# Reshaping a nanobody's interface with a Catonella acetyltransferase

A phenylalanine on one helix of the target, a GNAT family acetyltransferase from Catonella, lies among other aromatic and aliphatic side chains. The nanobody's CDR3 reaches this patch, while its CDR2 runs beside a loop near the target's C-terminus. All structures here are models, so read every effect on binding as a prediction rather than a measurement.

Target sequence: MRIETKRFIIRKMKESDAEALFAMFSDAETMRFIEPVFTFEKTKKFIKEAGLCEEPLVWALEEKKTGRVIGQIIFHKYDDKRYEIGWIINKAYWHLGIADEVTKALIDFANENNINGLIIECAGAQEITKHIAKKNGFNMISEGGLSIFEKFCN

Starting nanobody: QVQLQESGGGLVQAGGSLRLSCAASGSIFSSYDMGWYRQAPGKQRELVAAIESDDDTNYANSVKGRFTISRDNAANTVYLQMNSLKPEDTAVYYCNVSQRIAGARIPQYWGQGTQVTVSS

Computed backbone of the complex, before any changes:
């Protein structure tokens, strides 16, 4: 998968992405609602297992202007007809409309590739994520340990 | 190499109860999330209930208050207690096992499903 937005490229991960991804995964504020921070070794293992495998679950978000990896994109099969999407963005790049830009691009990709629906899962306290989901036409289908949102794609 | 086998489905009258079980063979650890999904004819598969490795639960709005998910890690088994059943609960129910790591769900394992039919 390779998706271009106005400012970014969503692409397959590389082993050389480890330092940029580690900068995000080791930041306590970035990981607050996700899980305990990663070590560098855990980051490399995660890249190999989830990003470099034959059917990747996660993808690199690269800024076109600089070539820097500034985020991780979640895009993988959720069930027989739906895909899960998500993002983790480098804190230095927050509040720049990036999650919304990526979400719109993933919706367009899903429509172009006969994907019937998209799922967003987040912790209930992730209000910005919930806002982006609602803004982009997702509806909440479950609330509990996670808030789970769904959008049908045509 | 995990295999999931659902049981406990069947035919029940509206207002009745059923308990589904999903037994996992192979190496399933308490670190996994477990869940139940369902698919009615002509509809998309939907989440019914999930129980995370830390025992936090999630329920679809349509079943909240009527269904209860639980797990027995020693038996590698997840249960779905379904009370106050309605005709719209009629579906094939699938067991699922996964982990969440940096937001992604890996690994994912699915059962073959068990039919639940609720007559009016």
């Amino acid at each position: 998968m390779r998706i271009e937005t106005k400012r970014f490229i969503i692409r397959k991960m590389k082993e050389s992405d480890a330092e940029a991804l580690f900068a995000m995964f080791s930041d306590a504020e970035t990981m607050r609602f996700i899980e305990p921070v990663f070590t560098f070794e855990k980051t490399k293992k995660f890249i190999k297992e989830a990003g470099l495998c034959e059917e990747p679950l996660v993808w690199a978000l690269e800024e076109k202007k600089t070539g820097r990896v500034i985020g991780q994109i979640i895009f993988h099969k959720y069930d027989d007809k739906r895909y899960e999407i998500g993002w983790i963005i480098n804190k230095a790049y927050w509040h720049l409309g990036i999650a919304d830009e990526v979400t719109k691009a993933l919706i367009d990709f899903a429509n172009e590739n006969n994907i019937n629906g998209l799922i967003i899962e987040c912790a209930g306290a992730q209000e910005i994520t919930k806002h982006i989901a609602k803004k982009n036409g997702f509806n909440m289908i479950s609330e509990g340990g996670l808030s789970i949102f769904e959008k049908f794609c045509n | 190499q995990v295999q999931l086998q659902e049981s406990g489905g069947g035919l029940v009258q509206a207002g009745g109860s059923l308990r589904l079980s999903c037994a996992a063979s192979g190496s399933i650890f308490s670190s996994y999330d477990m869940g139940w999904y369902r698919q009615a004819p002509g509809k998309q598969r939907e989440l019914v209930a999930a129980i995370e490795s830390d025992d936090d639960t999630n329920y679809a709005n349509s079943v909240k208050g009527r269904f209860t998910i639980s797990r027995d890690n020693a038996a590698n088994t997840v249960y779905l207690q379904m009370n106050s059943l309605k005709p719209e609960d009629t579906a094939v129910y699938y067991c699922n096992v996964s982990q969440r790591i940096a937001g992604a769900r890996i690994p994912q394992y699915w059962g073959q499903g068990t039919q639940v039919t609720v007559s009016s």

Numbering is sequential along each chain and follows no antibody scheme. Every change is in the binder, and each mutant is built on and compared with the working design, the best one so far.

## 1. I101R

Carrying I101R, the binder is predicted to be severely impaired in binding relative to the starting design. Its I101, in CDR3, rests against the target's F38 and F46. The arginine mutant cannot be placed reliably, so its contacts are unknown, but a long, charged side chain is probably a poor substitute for compact hydrocarbon beside these rings.

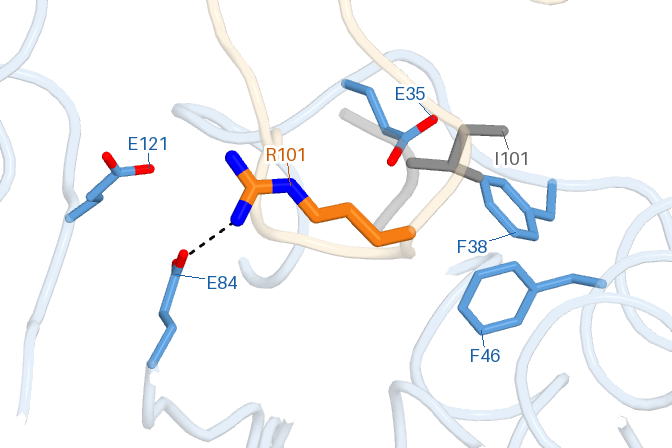
I101R near the target's F38 and F46, with the old side chain in gray, the new one in orange and target residues in blue. In every panel, a dashed line is a polar contact in that particular model; the text goes by what most predictions agree on, which may be fewer bonds.

## 2. A102L+G103V

The A102L+G103V variant is expected to lose a great deal of affinity. In CDR3, A102 nestles among the target's F25, F38 and F46, and its backbone hydrogen-bonds to E35 and Q72. The binder's G103 only grazes target residues I34, E35, I74 and E84. No dependable pose emerges for the mutant. Extra bulk may crowd this stretch, though neither change can be blamed individually.

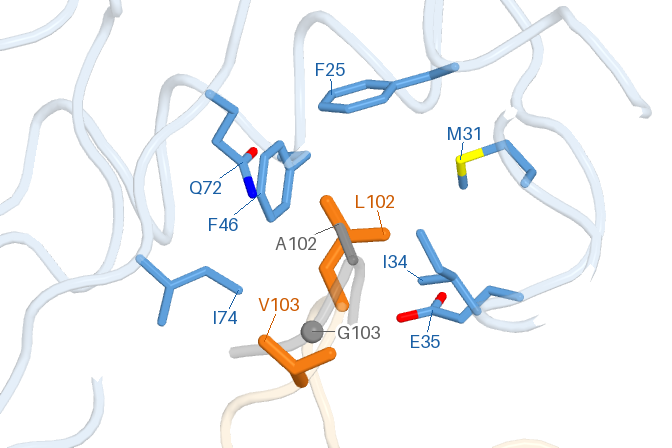
A102L+G103V with the target's F25, I34, E35, F46, Q72 and I74.

## 3. A104N

The predicted binding call for A104N is a large loss. A104, also in CDR3, makes only faint contact with the target's L57, V58, I74 and H76. The asparagine mutant's placement is uncertain. These surroundings are mostly nonpolar, so an amide would plausibly give up water without finding enough hydrogen-bond partners in return.

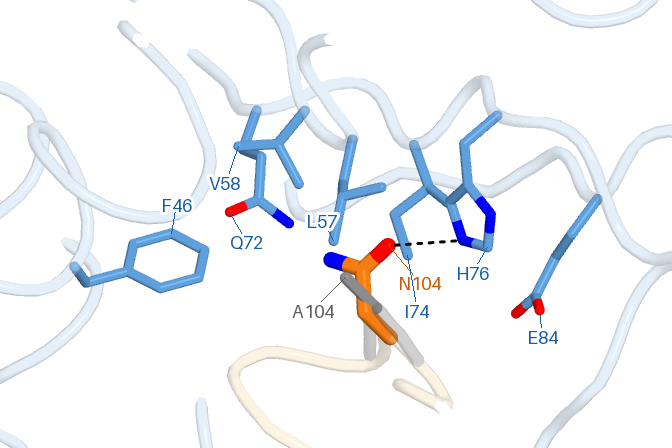
A104N beside the target's L57, V58, I74 and H76.

## 4. N58D

The N58D variant's engagement with the target likely fades, according to the prediction. In CDR2, N58 hydrogen-bonds to the target's S142 and to the backbone of G145 and L146, while lying against G144 and L146. Aspartate yields no trustworthy pose. It keeps asparagine's shape but adds a negative charge, which may be unwelcome beside nonpolar L146 and a loop bearing E143.

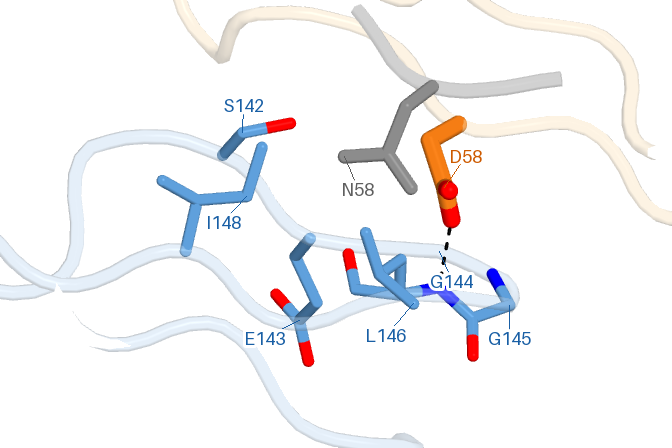
N58D alongside target residues S142 through L146.

## 5. A104V

Predicted affinity for the target improves after A104V. Where alanine hardly reached its neighbors, valine presses against the target's F46, L57 and I74. It appears to fill spare room with the nonpolar surface that asparagine could not offer.

Elsewhere, the binder's Q44 trades the target's F152 for R82, L47 meets I148, and N58 adds a hydrogen bond to the G144 backbone. The binder's Y37 loses its hold on Y78. A104V enters the working design.

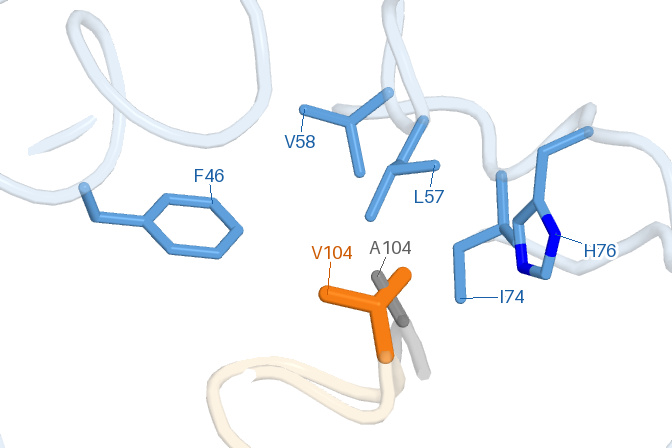
A104V among the target's F46, L57, V58, I74 and H76.

## 6. Y59G

The Y59G change is predicted to be about neutral for binding. Y59, in CDR2, hydrogen-bonds to the target's S142 and E143 through its backbone, which may explain why the ring is dispensable. Glycine keeps the S142 bond but drops the one to E143. The binder's N58 also loses its bond to G144, and K64 its salt bridge to E143, at little apparent cost. The working design keeps tyrosine.

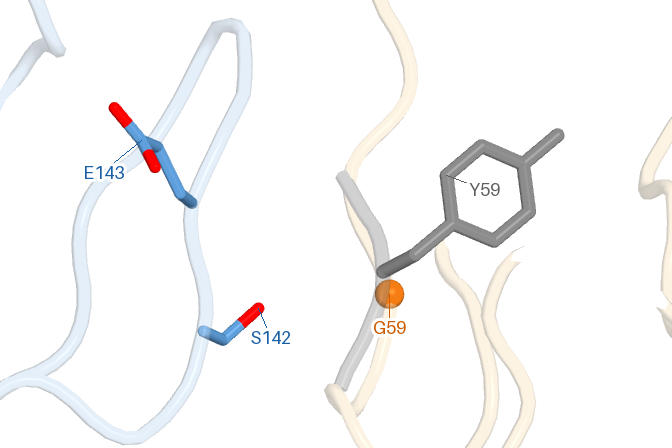
Y59G next to the target's S142 and E143.

## 7. R100K

Carrying R100K, the binder is essentially unchanged from the working design in predicted binding. R100, in CDR3, forms a salt bridge with the target's E121, and lysine does the same. A positive charge on a long side chain seems sufficient here, without arginine's particular geometry. With nothing gained, R100 stays.

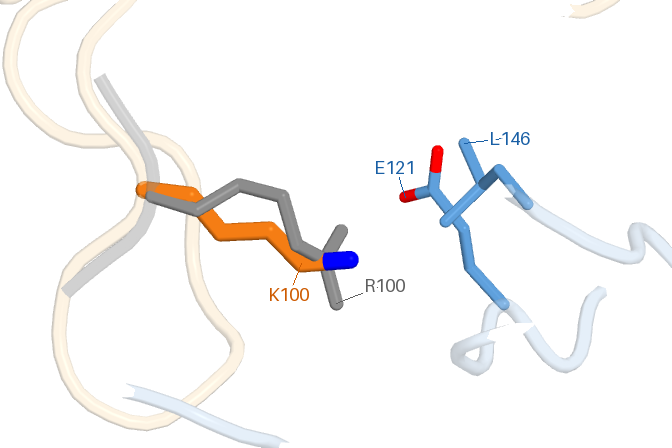
R100K with the target's E121 and L146.

## 8. G103S

The G103S variant roughly keeps its computed affinity. Like glycine, serine only brushes the target's I34, E35, I74 and E84, and it now skims I88 as well. The salt bridge from the binder's K64 to E143 disappears. There seems to be room for a small side chain, but serine makes no firm contact, and the change is not kept.

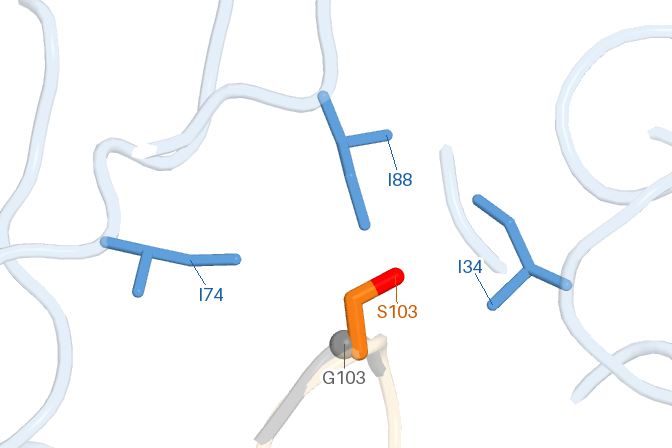
G103S near the target's I34, I74 and I88.

## 9. E52D+Y59F

The predicted binding call for E52D+Y59F is a gain. In CDR2, E52 makes only glancing contact with the target's G145 and L146, and the shorter aspartate has no lasting contact at all. F59 preserves tyrosine's backbone hydrogen bonds to S142 and E143. In the framework, the binder's R45 gains a hydrogen bond to the backbone of the target's Y78.

These contacts do not clearly explain the gain, and neither change is tested alone. Both join A104V in the working design.

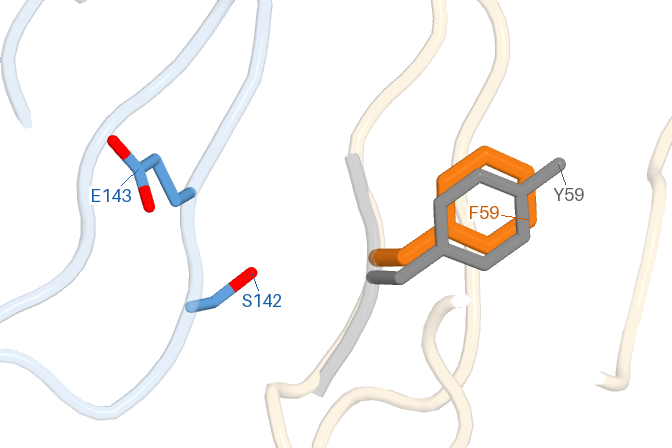
The Y59F change beside the target's S142 and E143.

## 10. G103L+V104S

The G103L+V104S variant's modeled engagement with the target likely falls away sharply. The binder's V104 sits against the target's F46, L57, V58 and I74, while G103 scarcely meets the surface. The mutant settles into no reliable pose. Small, polar serine would give up valine's hydrophobic contacts, and leucine may crowd the adjacent space, but their effects cannot be separated.

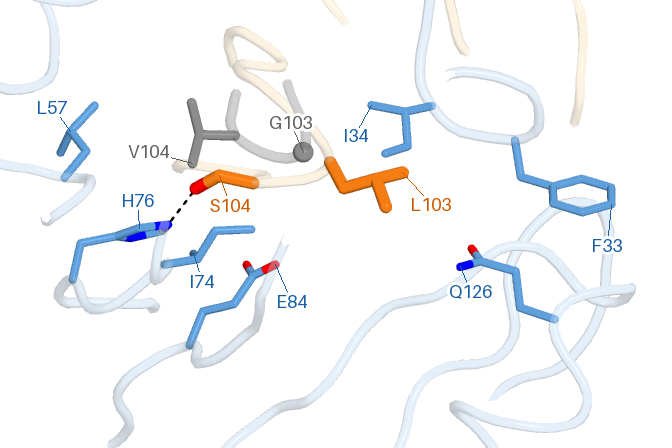
G103L+V104S with the target's I34, L57, I74, H76 and E84.

## 11. G103L+R105H

Predicted affinity after G103L+R105H is greatly reduced. Leucine makes firm contact with the target's I34, I74 and I88, which glycine does not. Meanwhile, the salt bridge from R105 in CDR3 to the target's E121 becomes a hydrogen bond from histidine, a shorter and usually uncharged residue.

The binder's R45, F59 and N61 also lose hydrogen bonds to the backbone of Y78, E143 and I141, respectively. Either change could be responsible, and the new hydrophobic contacts do not rescue the pair.

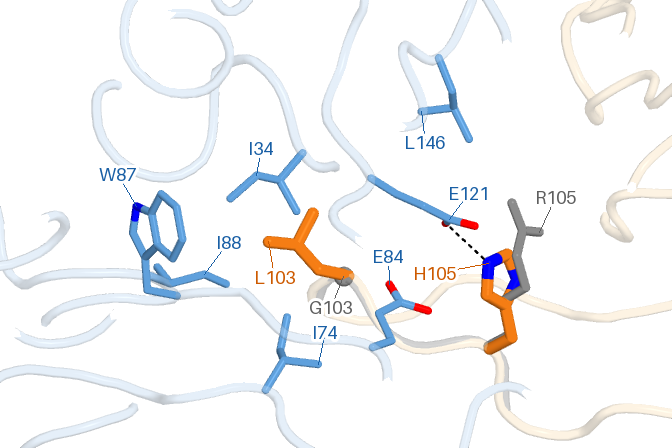
G103L+R105H among the target's I34, I74, I88 and E121.

## 12. V104I

The V104I change is predicted to hurt binding. Isoleucine touches the same target residues as valine, F46, L57, V58 and I74, while the binder's I106 loses contact with A50. The extra carbon finds no new partner and may nudge the loop outward, suggesting that valine already fills the available space.

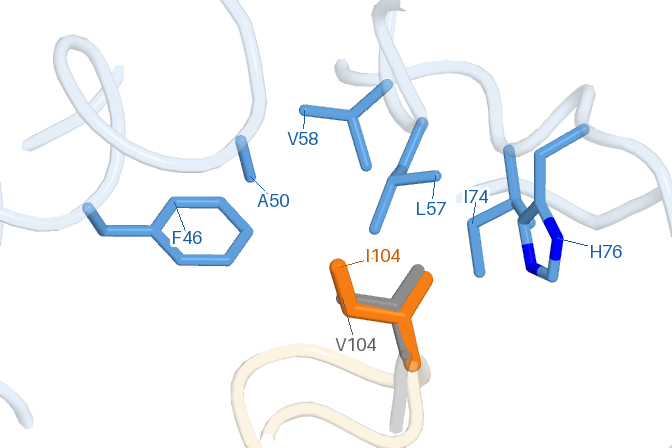
V104I with the target's F46, A50, L57, V58 and I74.

## 13. V104A

Carrying V104A, the binder is impaired in predicted binding relative to the working design. Alanine loses F46 and once more only skims the target's L57, V58, I74 and H76. The binder's Y37 regains Y78 and the R105 backbone bonds to H76, while R45, F59 and N61 lose their hydrogen bonds to the Y78, E143 and I141 backbone.

This reversal shows that valine's computed advantage persists alongside E52D+Y59F. Alanine appears too small and isoleucine too large, so V104 stays.

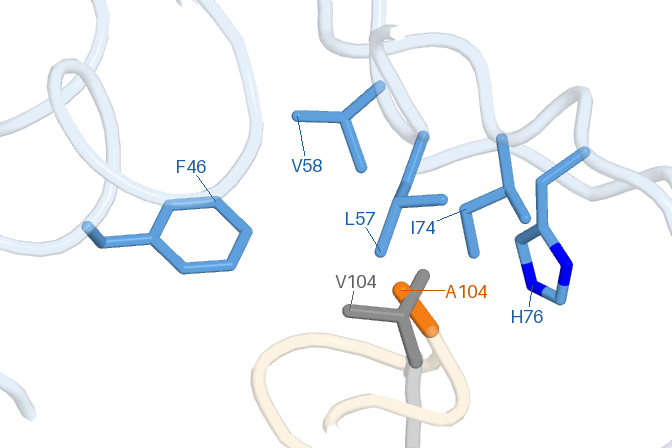
V104A beside the target's F46, L57, V58, I74 and H76.

## 14. N58A

The N58A variant is predicted to gain a great deal of affinity. Alanine gives up asparagine's hydrogen bonds to the target's S142 and L146 backbone, along with its contact with G144, and simply rests against L146. The binder's F59 loses its bond to S142, while N61 now leans on I141.

The contacts alone do not account for so large a gain. Asparagine's hydrogen bonds may not repay the cost of shedding water, and a small nonpolar residue may let the chains settle together more easily. That would also fit the loss with charged aspartate. N58A is carried forward.

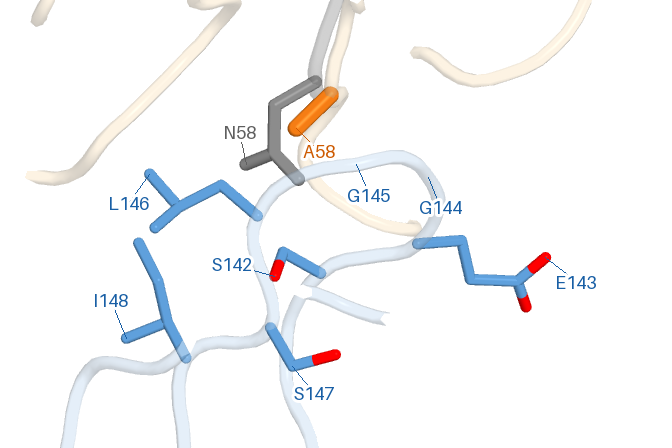
N58A alongside target residues S142 through I148.

## 15. R105M

The computed binding call for R105M is a heavy loss. The binder's R105 pairs with the target's E121, whereas the methionine mutant has no well-defined placement. Methionine offers length and flexibility but no charge, which suggests that the salt bridge matters even with R100 nearby. The earlier mutant containing histidine here agrees, although it also carried G103L.

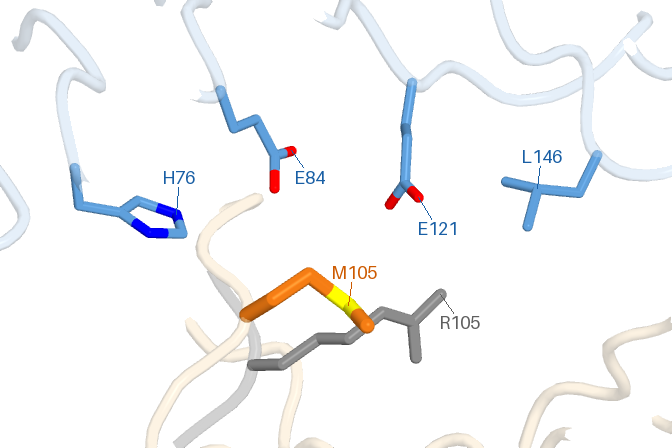
R105M near the target's H76, E84, E121 and L146.

## 16. I106R

The I106R variant's predicted engagement with the target likely weakens drastically. I106, in CDR3, lies against the target's E49 and L57. Arginine retains only L57 and forms no salt bridge with E49, despite their opposite charges.

The binder's V104 also loses F46 and Q44 loses R82, while D56 picks up G145. The longer, charged side chain seems to shift the binder and disturb its hydrophobic fit, so I106 stays.

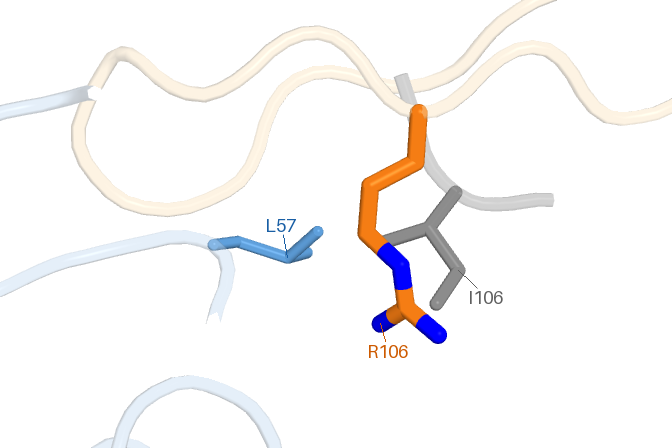
I106R beside the target's L57, with the old binder overlaid on the new pose.

## What this target wants from a binder

The best design carries E52D+N58A+Y59F+A104V. Its predicted binding is far better than that of the starting nanobody, and its interface is modeled with confidence.

Final nanobody: QVQLQESGGGLVQAGGSLRLSCAASGSIFSSYDMGWYRQAPGKQRELVAAIDSDDDTAFANSVKGRFTISRDNAANTVYLQMNSLKPEDTAVYYCNVSQRIAGVRIPQYWGQGTQVTVSS

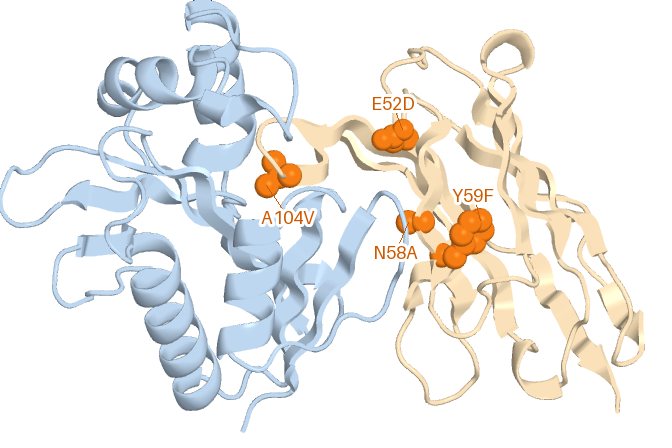
The whole final complex, with the target in pale blue, the binder in pale orange and side chains that differ from the start as orange spheres.

The predictions favor a closely fitted, nonpolar CDR3. The binder's I101 and A102 meet the target's phenylalanines, V104 fits against F46, L57, V58 and I74, and I106 covers L57. Position 103 accepts glycine or serine, while larger residues appear only in paired changes that fare poorly. Positive charge is favored opposite the target's E121, with arginine at 105 and either arginine or lysine at 100.

In CDR2, the models prefer alanine at 58 against the target's L146, flanked by backbone hydrogen bonds from T57 to G145 and from F59 to E143. The side chain at 59 seems less important, and D52 and F59 are supported only as a pair. Framework residues Q44, R45, L47, N61 and K64 complete the interface but are not varied.

The predictions argue against arginine at 101 or 106, aspartate at 58, and removing the charge at 105. At 104, they discourage polar side chains and nonpolar ones either smaller or larger than valine.